Nanobody mutations against the terminase small subunit

The site on the terminase small subunit posed a mixed chemical problem. Its helices exposed aliphatic side chains among lysines, arginines and glutamates, so a binder had to cover nonpolar patches while accommodating charges of both signs.

Target sequence: MSLTVKQEIFVQRLIEGYSQREAYKFAYDCDNMKDETIDTRASRLLKECKVSARYEELKNELKQKMFYTVEKANEDLEWIKNKAKEDIEYRGIKQANATTYLGAVKQQIDLNGITIKEAKEDIDNVIKFEIVGAKNE

Starting nanobody: QVQLVESGGGLVQAGDSLRLSCAASGRTSSIYVMGWFRQAPGKERERVASILWRGDDTDYADSVKGRFTISRDNAKRTLYLQMNTLKPEDTAVYYCAAWPFLDKDYWGQGTQVTVSS

Computed backbone of the complex, before any changes:
């Protein structure tokens, strides 16, 4: 069952970050209403079954867009990480390029929820390569 | 982005009918509500009618209920306002508006409607 125009406007404003009071005032005529009455009506409106269901549907769409934004953020972090890596290769390790590289890695770890366990495994792999490095000439 | 272009305004006599159109172009897929607003000289812009872009509900200002009808054709991406029994008080610039999900509101340039006595 679809919402009324006013109900749809109300939930859309909530998703945009407006308070219940401001979203209600935007969607409904409140000329003769006290703020307390507006707050009570907004709260009751959001609890209506179809309104609550639509609100959750839109929150899920917002989460999907935020996930897309996370993907963009990973792309940007990968870009700057690679630029720092190129500078390290050209000029050697300097405080600025090392800080930039490690900062980007840290932000990617936080963004993707990667654990310290993975970093520990990487350290173990480095030790193994050091032992094997004599094969390379 | 969305572009809105109104048409159908003009000079008419009291009691006449007029039909406004609003062609929407660009990224229209996320529009959830469209509507008509009007602004008379020296007055604040007021809502005339609004419609769910994907649904059956409409909403009207009390001053136009029973006289104006909002409708849409999603295939043509066009919003309509049928204005019957026009009064001199309906004289205003009429604007088409669209509200997309998580985007700014978009407005047309407006079309003049003048109703003479």
């Amino acid at each position: 069952m679809s919402l009324t125009v006013k109900q749809e406007i109300f939930v859309q404003r909530l998703i945009e970050g407006y308070s219940q009071r401001e979203a209600y005032k935007f969607a409904y005529d409140c000329d003769n209403m006290k703020d307390e009455t507006i707050d009570t009506r907004a709260s009751r409106l959001l609890k209506e079954c179809k309104v609550s269901a639509r609100y959750e549907e839109l929150k899920n769409e917002l989460k999907q867009k935020m996930f897309y934004t996370v993907e963009k953020a990973n792309e940007d972090l990968e870009w700057i990480k690679n630029k720092a890596k190129e500078d390290i290769e050209y000029r050697g390790i300097k405080q600025a390029n090392a800080t930039t590289y490690l900062g980007a890695v840290k932000q990617q770890i936080d963004l993707n929820g990667i654990t310290i366990k993975e970093a520990k495994e990487d350290i173990d792999n480095v030790i193994k390569f050091e032992i094997v490095g004599a094969k390379n000439e | 982005q969305v572009q809105l272009v109104e048409s159908g305004g003009g000079l008419v006599q009291a009691g006449d009918s007029l039909r406004l159109s609003c062609a929407a172009s660009g990224r229209t897929s996320s529009i959830y509500v469209m509507g008509w607003f009007r602004q008379a000289p020296g007055k604040e812009r007021e809502r005339v009618a609004s419609i769910l872009w994907r649904g059956d509900d409409t909403d009207y200002a009390d001053s136009v209920k029973g006289r104006f009808t909002i409708s849409r054709d999603n295939a043509k991406r066009t919003l309509y306002l049928q204005m019957n029994t026009l009064k001199p008080e309906d004289t205003a610039v009429y604007y088409c508006a669209a509200w997309p999900f998580l985007d700014k509101d978009y407005w047309g340039q407006g079309t003049q409607v003048t109703v003479s006595s």

Every structure and every effect on binding described here was predicted by computation, and none was measured. Residues are numbered sequentially along each chain, not by an antibody scheme. Mutations always refer to the binder, and each mutant was compared with the incumbent, the best design up to that point.

Mutant 1. L52Y was strongly disfavored by the calculation. Leu52 in CDR2 had rested against target Val5 and Glu8, whereas the mutant had no reliable docked arrangement. A rigid phenol ring may have been too large for that space.

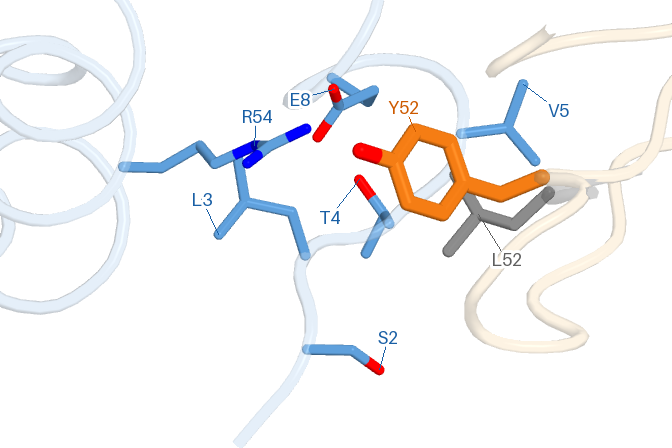
L52Y overlaid on the earlier pose near target Val5 and Glu8, with the old side chain gray, the new one orange and target residues blue. The close-ups each come from a single predicted structure, whose polar contacts are dashed; some don't hold up in repeat predictions, and the text doesn't count them.

Mutant 2. The calculation strongly disfavored Y32R, L52I, L102F and D105G together. Tyr32 in CDR1 had covered target Glu8, Ile9 and Gln12. In CDR3, Leu102 had met target Glu16, Leu62 and Lys65, and Asp105 had formed a salt bridge with target Arg13. With these and Leu52 all altered, the pose became uncertain, and no single cause could be assigned.

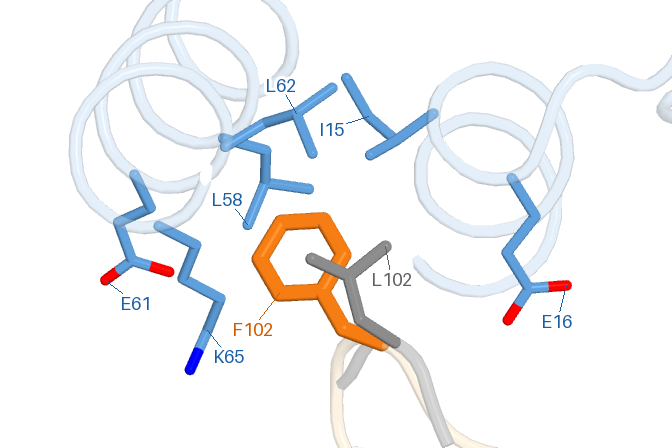
L102F overlaid on the earlier pose near target Glu16, Leu62 and Lys65.

Mutant 3. W99M was favored and became the incumbent. This CDR3 position lay against target Ile9 both before and after, so the contacts alone did not explain the gain. Flexible methionine may have fitted the branched isoleucine more easily than a broad indole.

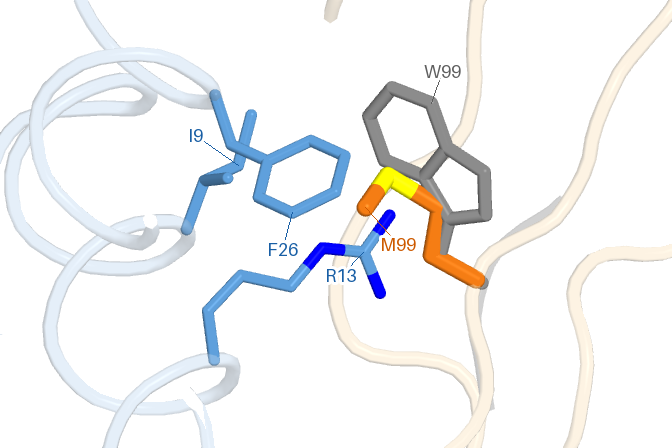
W99M beside target Ile9, Arg13 and Phe26.

Mutant 4. V33I was disfavored by a wide margin. Val33 in CDR1 had sat against target Val5 and Ile9, and adding one carbon left no dependable pose. The nonpolar contact was probably already tightly filled.

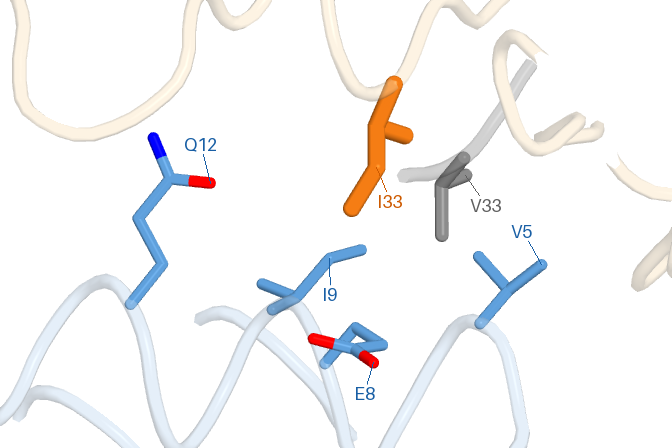
V33I beside target Val5, Glu8, Ile9 and Gln12.

Mutant 5. L52F was heavily disfavored. Leucine had contacted target Thr4, Val5 and Glu8, but the phenylalanine mutant could not be placed with confidence. Together with the tyrosine result, this implicated the ring's size or shape more than the hydroxyl.

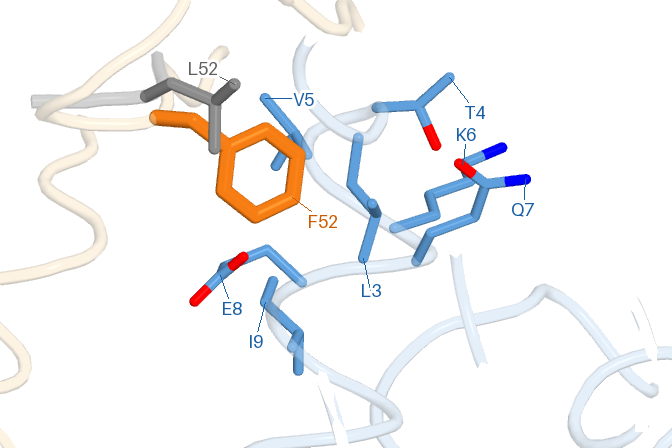
L52F overlaid on the earlier pose near target Thr4, Val5 and Glu8.

Mutant 6. S50P, D57S, T58P and D105Q were strongly disfavored as a set, and the pose was unresolved. In CDR2, Ser50 and Thr58 had only grazed target Val5, while Asp57 had lain against target Thr4 and Val5 and hydrogen-bonded to the Val5 backbone. Two prolines could have distorted CDR2, and neutral Gln105 could not form a salt bridge with target Arg13.

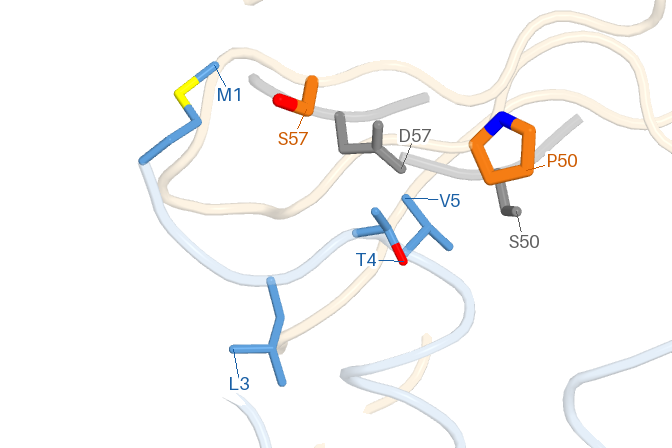
D57S and S50P near target Leu3, Thr4 and Val5.

Mutant 7. The calculation came out far against V33K, D57W, T58W and P100W, finding no trustworthy complex. Lys33 brought charge to a position that had covered target Val5 and Ile9, and Trp57 removed the carboxylate beside the target backbone. Further indoles replaced residues that had brushed target Val5 and Glu16. Any of these could have been responsible.

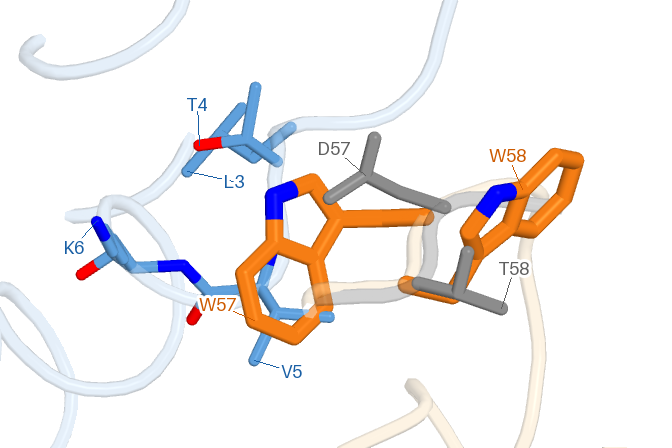
D57W and T58W overlaid on the earlier pose near target Thr4, Val5 and Lys6.

Mutant 8. P100A was favored by the calculation and joined Met99 in the incumbent. Proline and alanine each made only glancing contact with target Glu16, which left the gain unexplained. Removing the proline ring may have let CDR3 settle more comfortably.

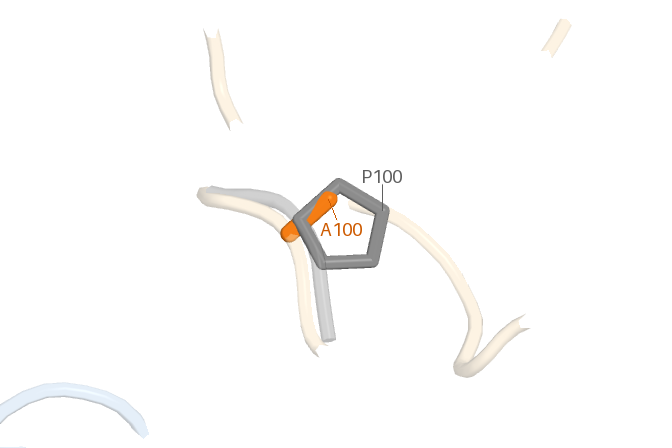
P100A, with no target residue close enough to be drawn.

Mutant 9. S30D, R54K, D57E and M99Q were together strongly disfavored, with no credible pose. Binder Ser30 and Arg54 had lacked steady target contacts. The likelier causes were lengthening Asp57 at its backbone hydrogen bond, or placing a polar amide where Met99 had lain against target Ile9 and Phe26.

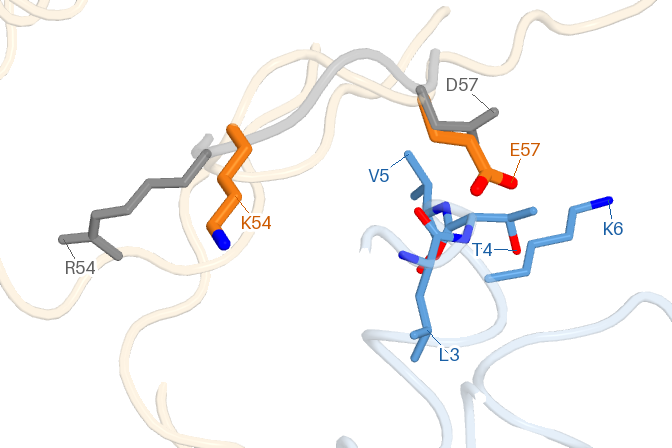
D57E and R54K overlaid on the earlier pose, with target Leu3, Thr4, Val5 and Lys6.

Mutant 10. D57E alone was disfavored, though less severely. Glutamate only skimmed target Ser2 through Val5, losing aspartate's close packing and its hydrogen bond to the Val5 backbone. Because the charge was unchanged, side-chain length appeared to matter. Near the start of a helix, where backbone amides are often exposed, a short acceptor can be especially well placed.

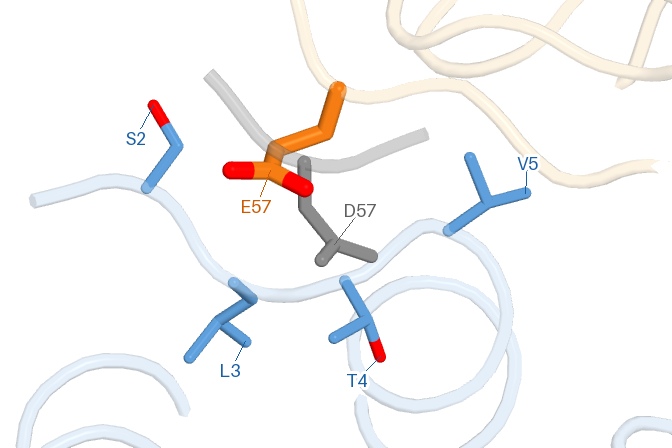
D57E beside target Ser2, Leu3, Thr4 and Val5.

Mutant 11. R54K was neither favored nor disfavored, and the incumbent stayed. Neither basic residue at this CDR2 position engaged the target steadily, suggesting that this swap had contributed little to the loss in mutant 9.

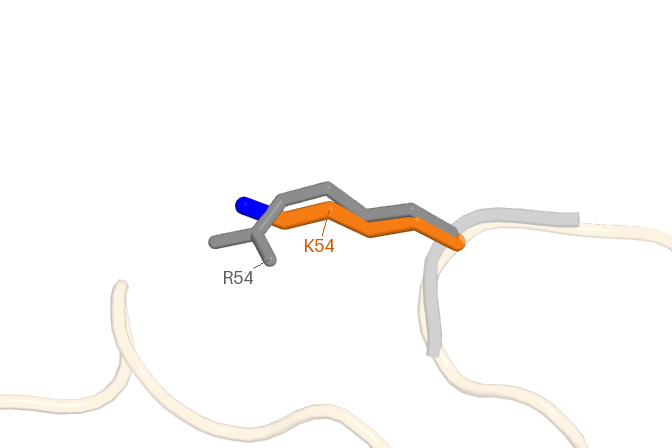
R54K, with no target residue near enough to be shown.

Mutant 12. The calculation strongly disfavored D59Y. Asp59 in CDR2 had touched target Val5 and formed a salt bridge with target Lys6, while tyrosine merely leaned on Lys6. Elsewhere, binder Leu102 lost contact with target Ile15, and framework Arg47 no longer lay near the like charge of Lys6. Lost negative charge, added bulk or both probably outweighed that relief.

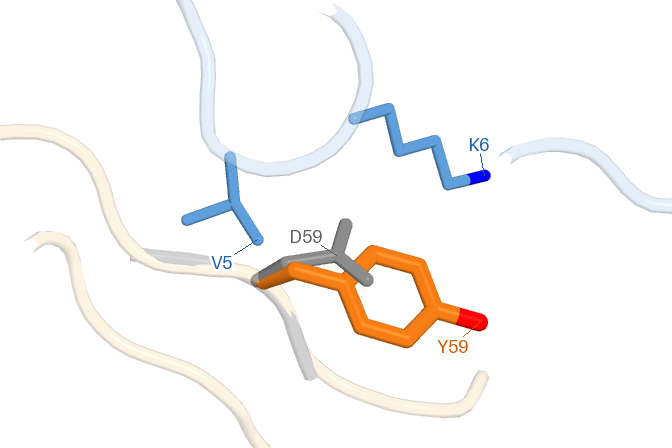
D59Y beside target Val5 and Lys6.

Mutant 13. S50A, G55R, F101L and D105S were disfavored by a large margin, and docking was uncertain. Ser50 had contacted target Val5, and Gly55 had just reached target Ser2. Phe101 in CDR3 had spanned target Ile15, Leu58, Glu61 and Leu62, a patch that leucine might cover less fully. Ser105 also gave up the charge that paired with target Arg13. The effects could not be separated.

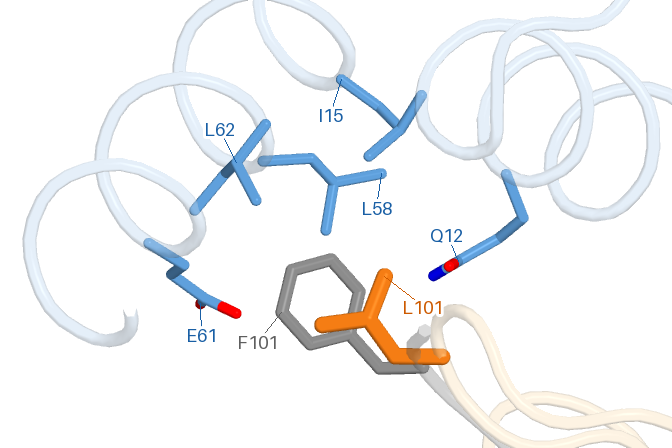
F101L overlaid on the earlier pose near target Ile15, Leu58, Glu61 and Leu62.

Mutant 14. The calculation favored S29D, S30D, S50A and D103A, and all four entered the incumbent. In CDR1, Asp30 gained a salt bridge with target Lys65, while Asp29 made no steady contact. Ala50 touched target Val5 more lightly than serine had. Ala103 still grazed target Glu16 but no longer brought an acid near it. Binder Arg47 left the vicinity of target Lys6 and hydrogen-bonded to the backbone of target Ala27, and Asp59 added packing against Lys6. Better charge matching was a plausible explanation, although no mutation was isolated.

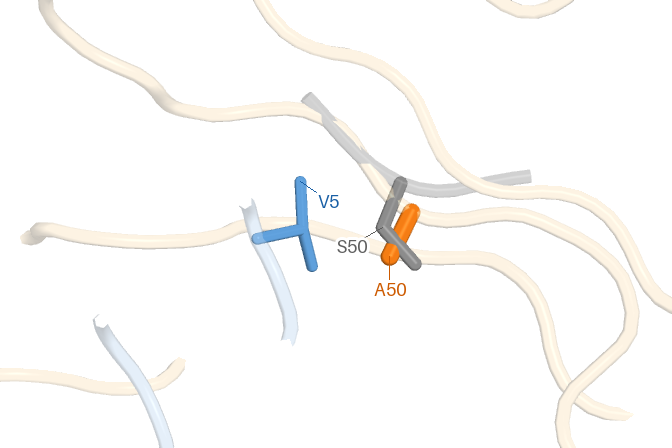
S50A beside target Val5.

Mutant 15. D56Q, D57Q, D59Y and A100N were heavily disfavored and yielded no reliable pose. Asp56 had made no steady contact, and Ala100 had only brushed target Glu16. Changing Asp57 at the target Val5 backbone and Asp59 at target Lys6 was more suspect, particularly as D59Y had already been costly alone.

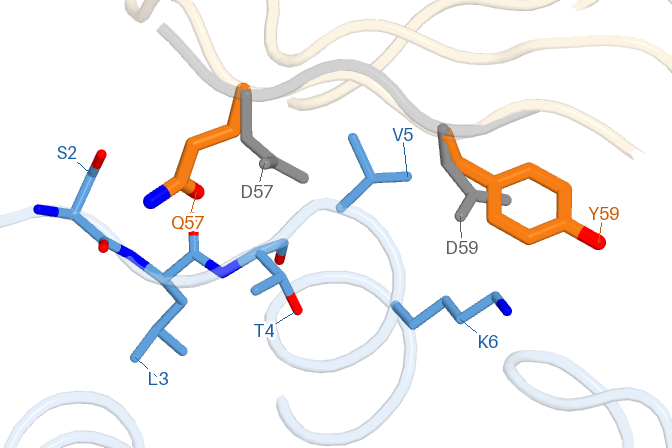
D57Q and D59Y overlaid on the earlier pose near target Thr4, Val5 and Lys6.

Mutant 16. D59E left the calculation essentially indifferent, so Asp59 was retained. Glutamate kept the packing against target Val5 and Lys6 but lost the salt bridge. That particular bond therefore seemed dispensable, and the penalty for tyrosine more likely reflected its bulk or lack of charge.

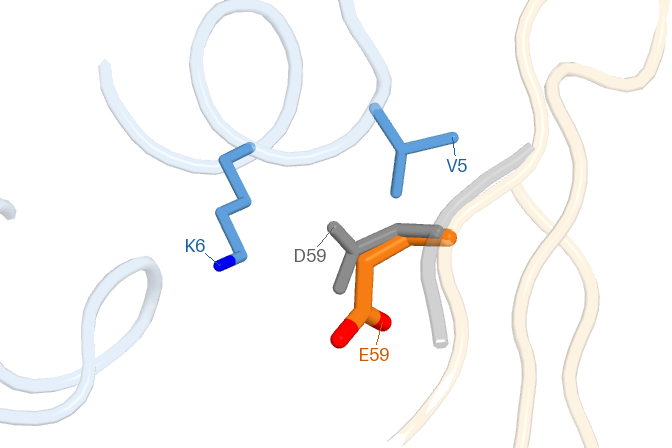
D59E beside target Val5 and Lys6.

Mutant 17. A50F, D57N, M99E and F101W were strongly disfavored, leaving the pose undetermined. Phe50 added bulk near target Val5, Asn57 neutralized the hydrogen-bonding aspartate, and Glu99 put charge where methionine had met target Ile9. Trp101 enlarged a ring that had lain across target Leu58, Glu61, Leu62 and Lys65. Each was a possible liability.

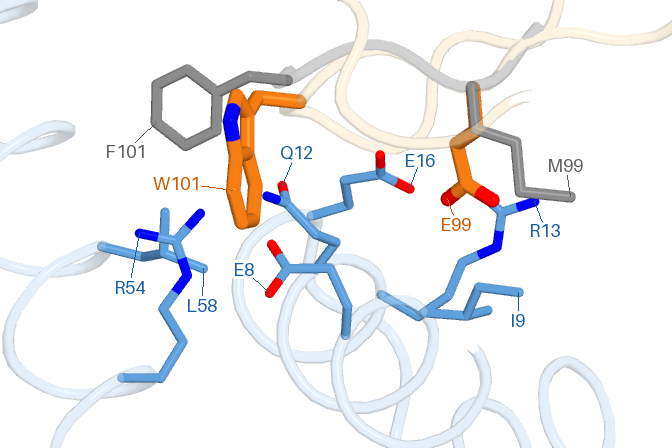
F101W and M99E overlaid on the earlier pose, with target Ile9, Gln12, Arg13 and Leu58.

The best design overall was mutant 14, carrying S29D, S30D, S50A, W99M, P100A and D103A. The calculation strongly favored it over the starting nanobody and predicted its interface with confidence.

Final nanobody: QVQLVESGGGLVQAGDSLRLSCAASGRTDDIYVMGWFRQAPGKERERVAAILWRGDDTDYADSVKGRFTISRDNAKRTLYLQMNTLKPEDTAVYYCAAMAFLAKDYWGQGTQVTVSS

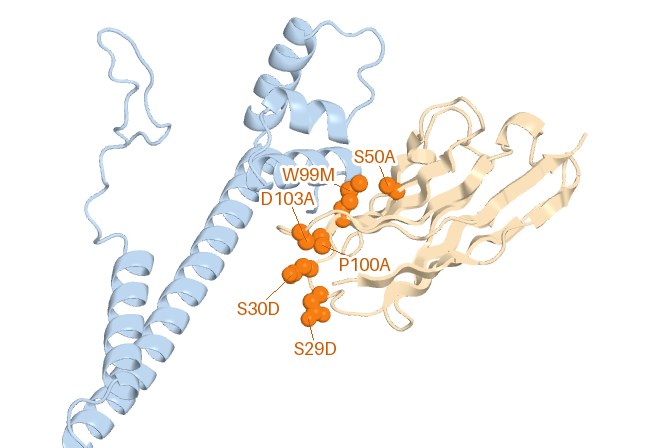
The final complex, with the target pale blue, the binder pale orange and side chains that differ from the start as orange spheres.

The predictions favored closely fitting nonpolar side chains over target Val5 and Ile9: binder Val33, Leu52 and Met99, with Tyr32 alongside. They also favored a short aspartate at binder position 57 to meet the target Val5 backbone, either acid at 59 beside target Lys6, and alanine over proline at 100.

The best model also placed binder Phe101 and Leu102 on the patch around target Leu58 and Leu62, Asp105 against target Arg13, and Asp30 against target Lys65. None of these positions was tested alone. Binder Arg27 remained near target Lys65, a possible repulsion left unexplored.

The clearest things to avoid, on these predictions, were aromatic rings at binder position 52, tyrosine at 59, and even one extra carbon at 33 or 57.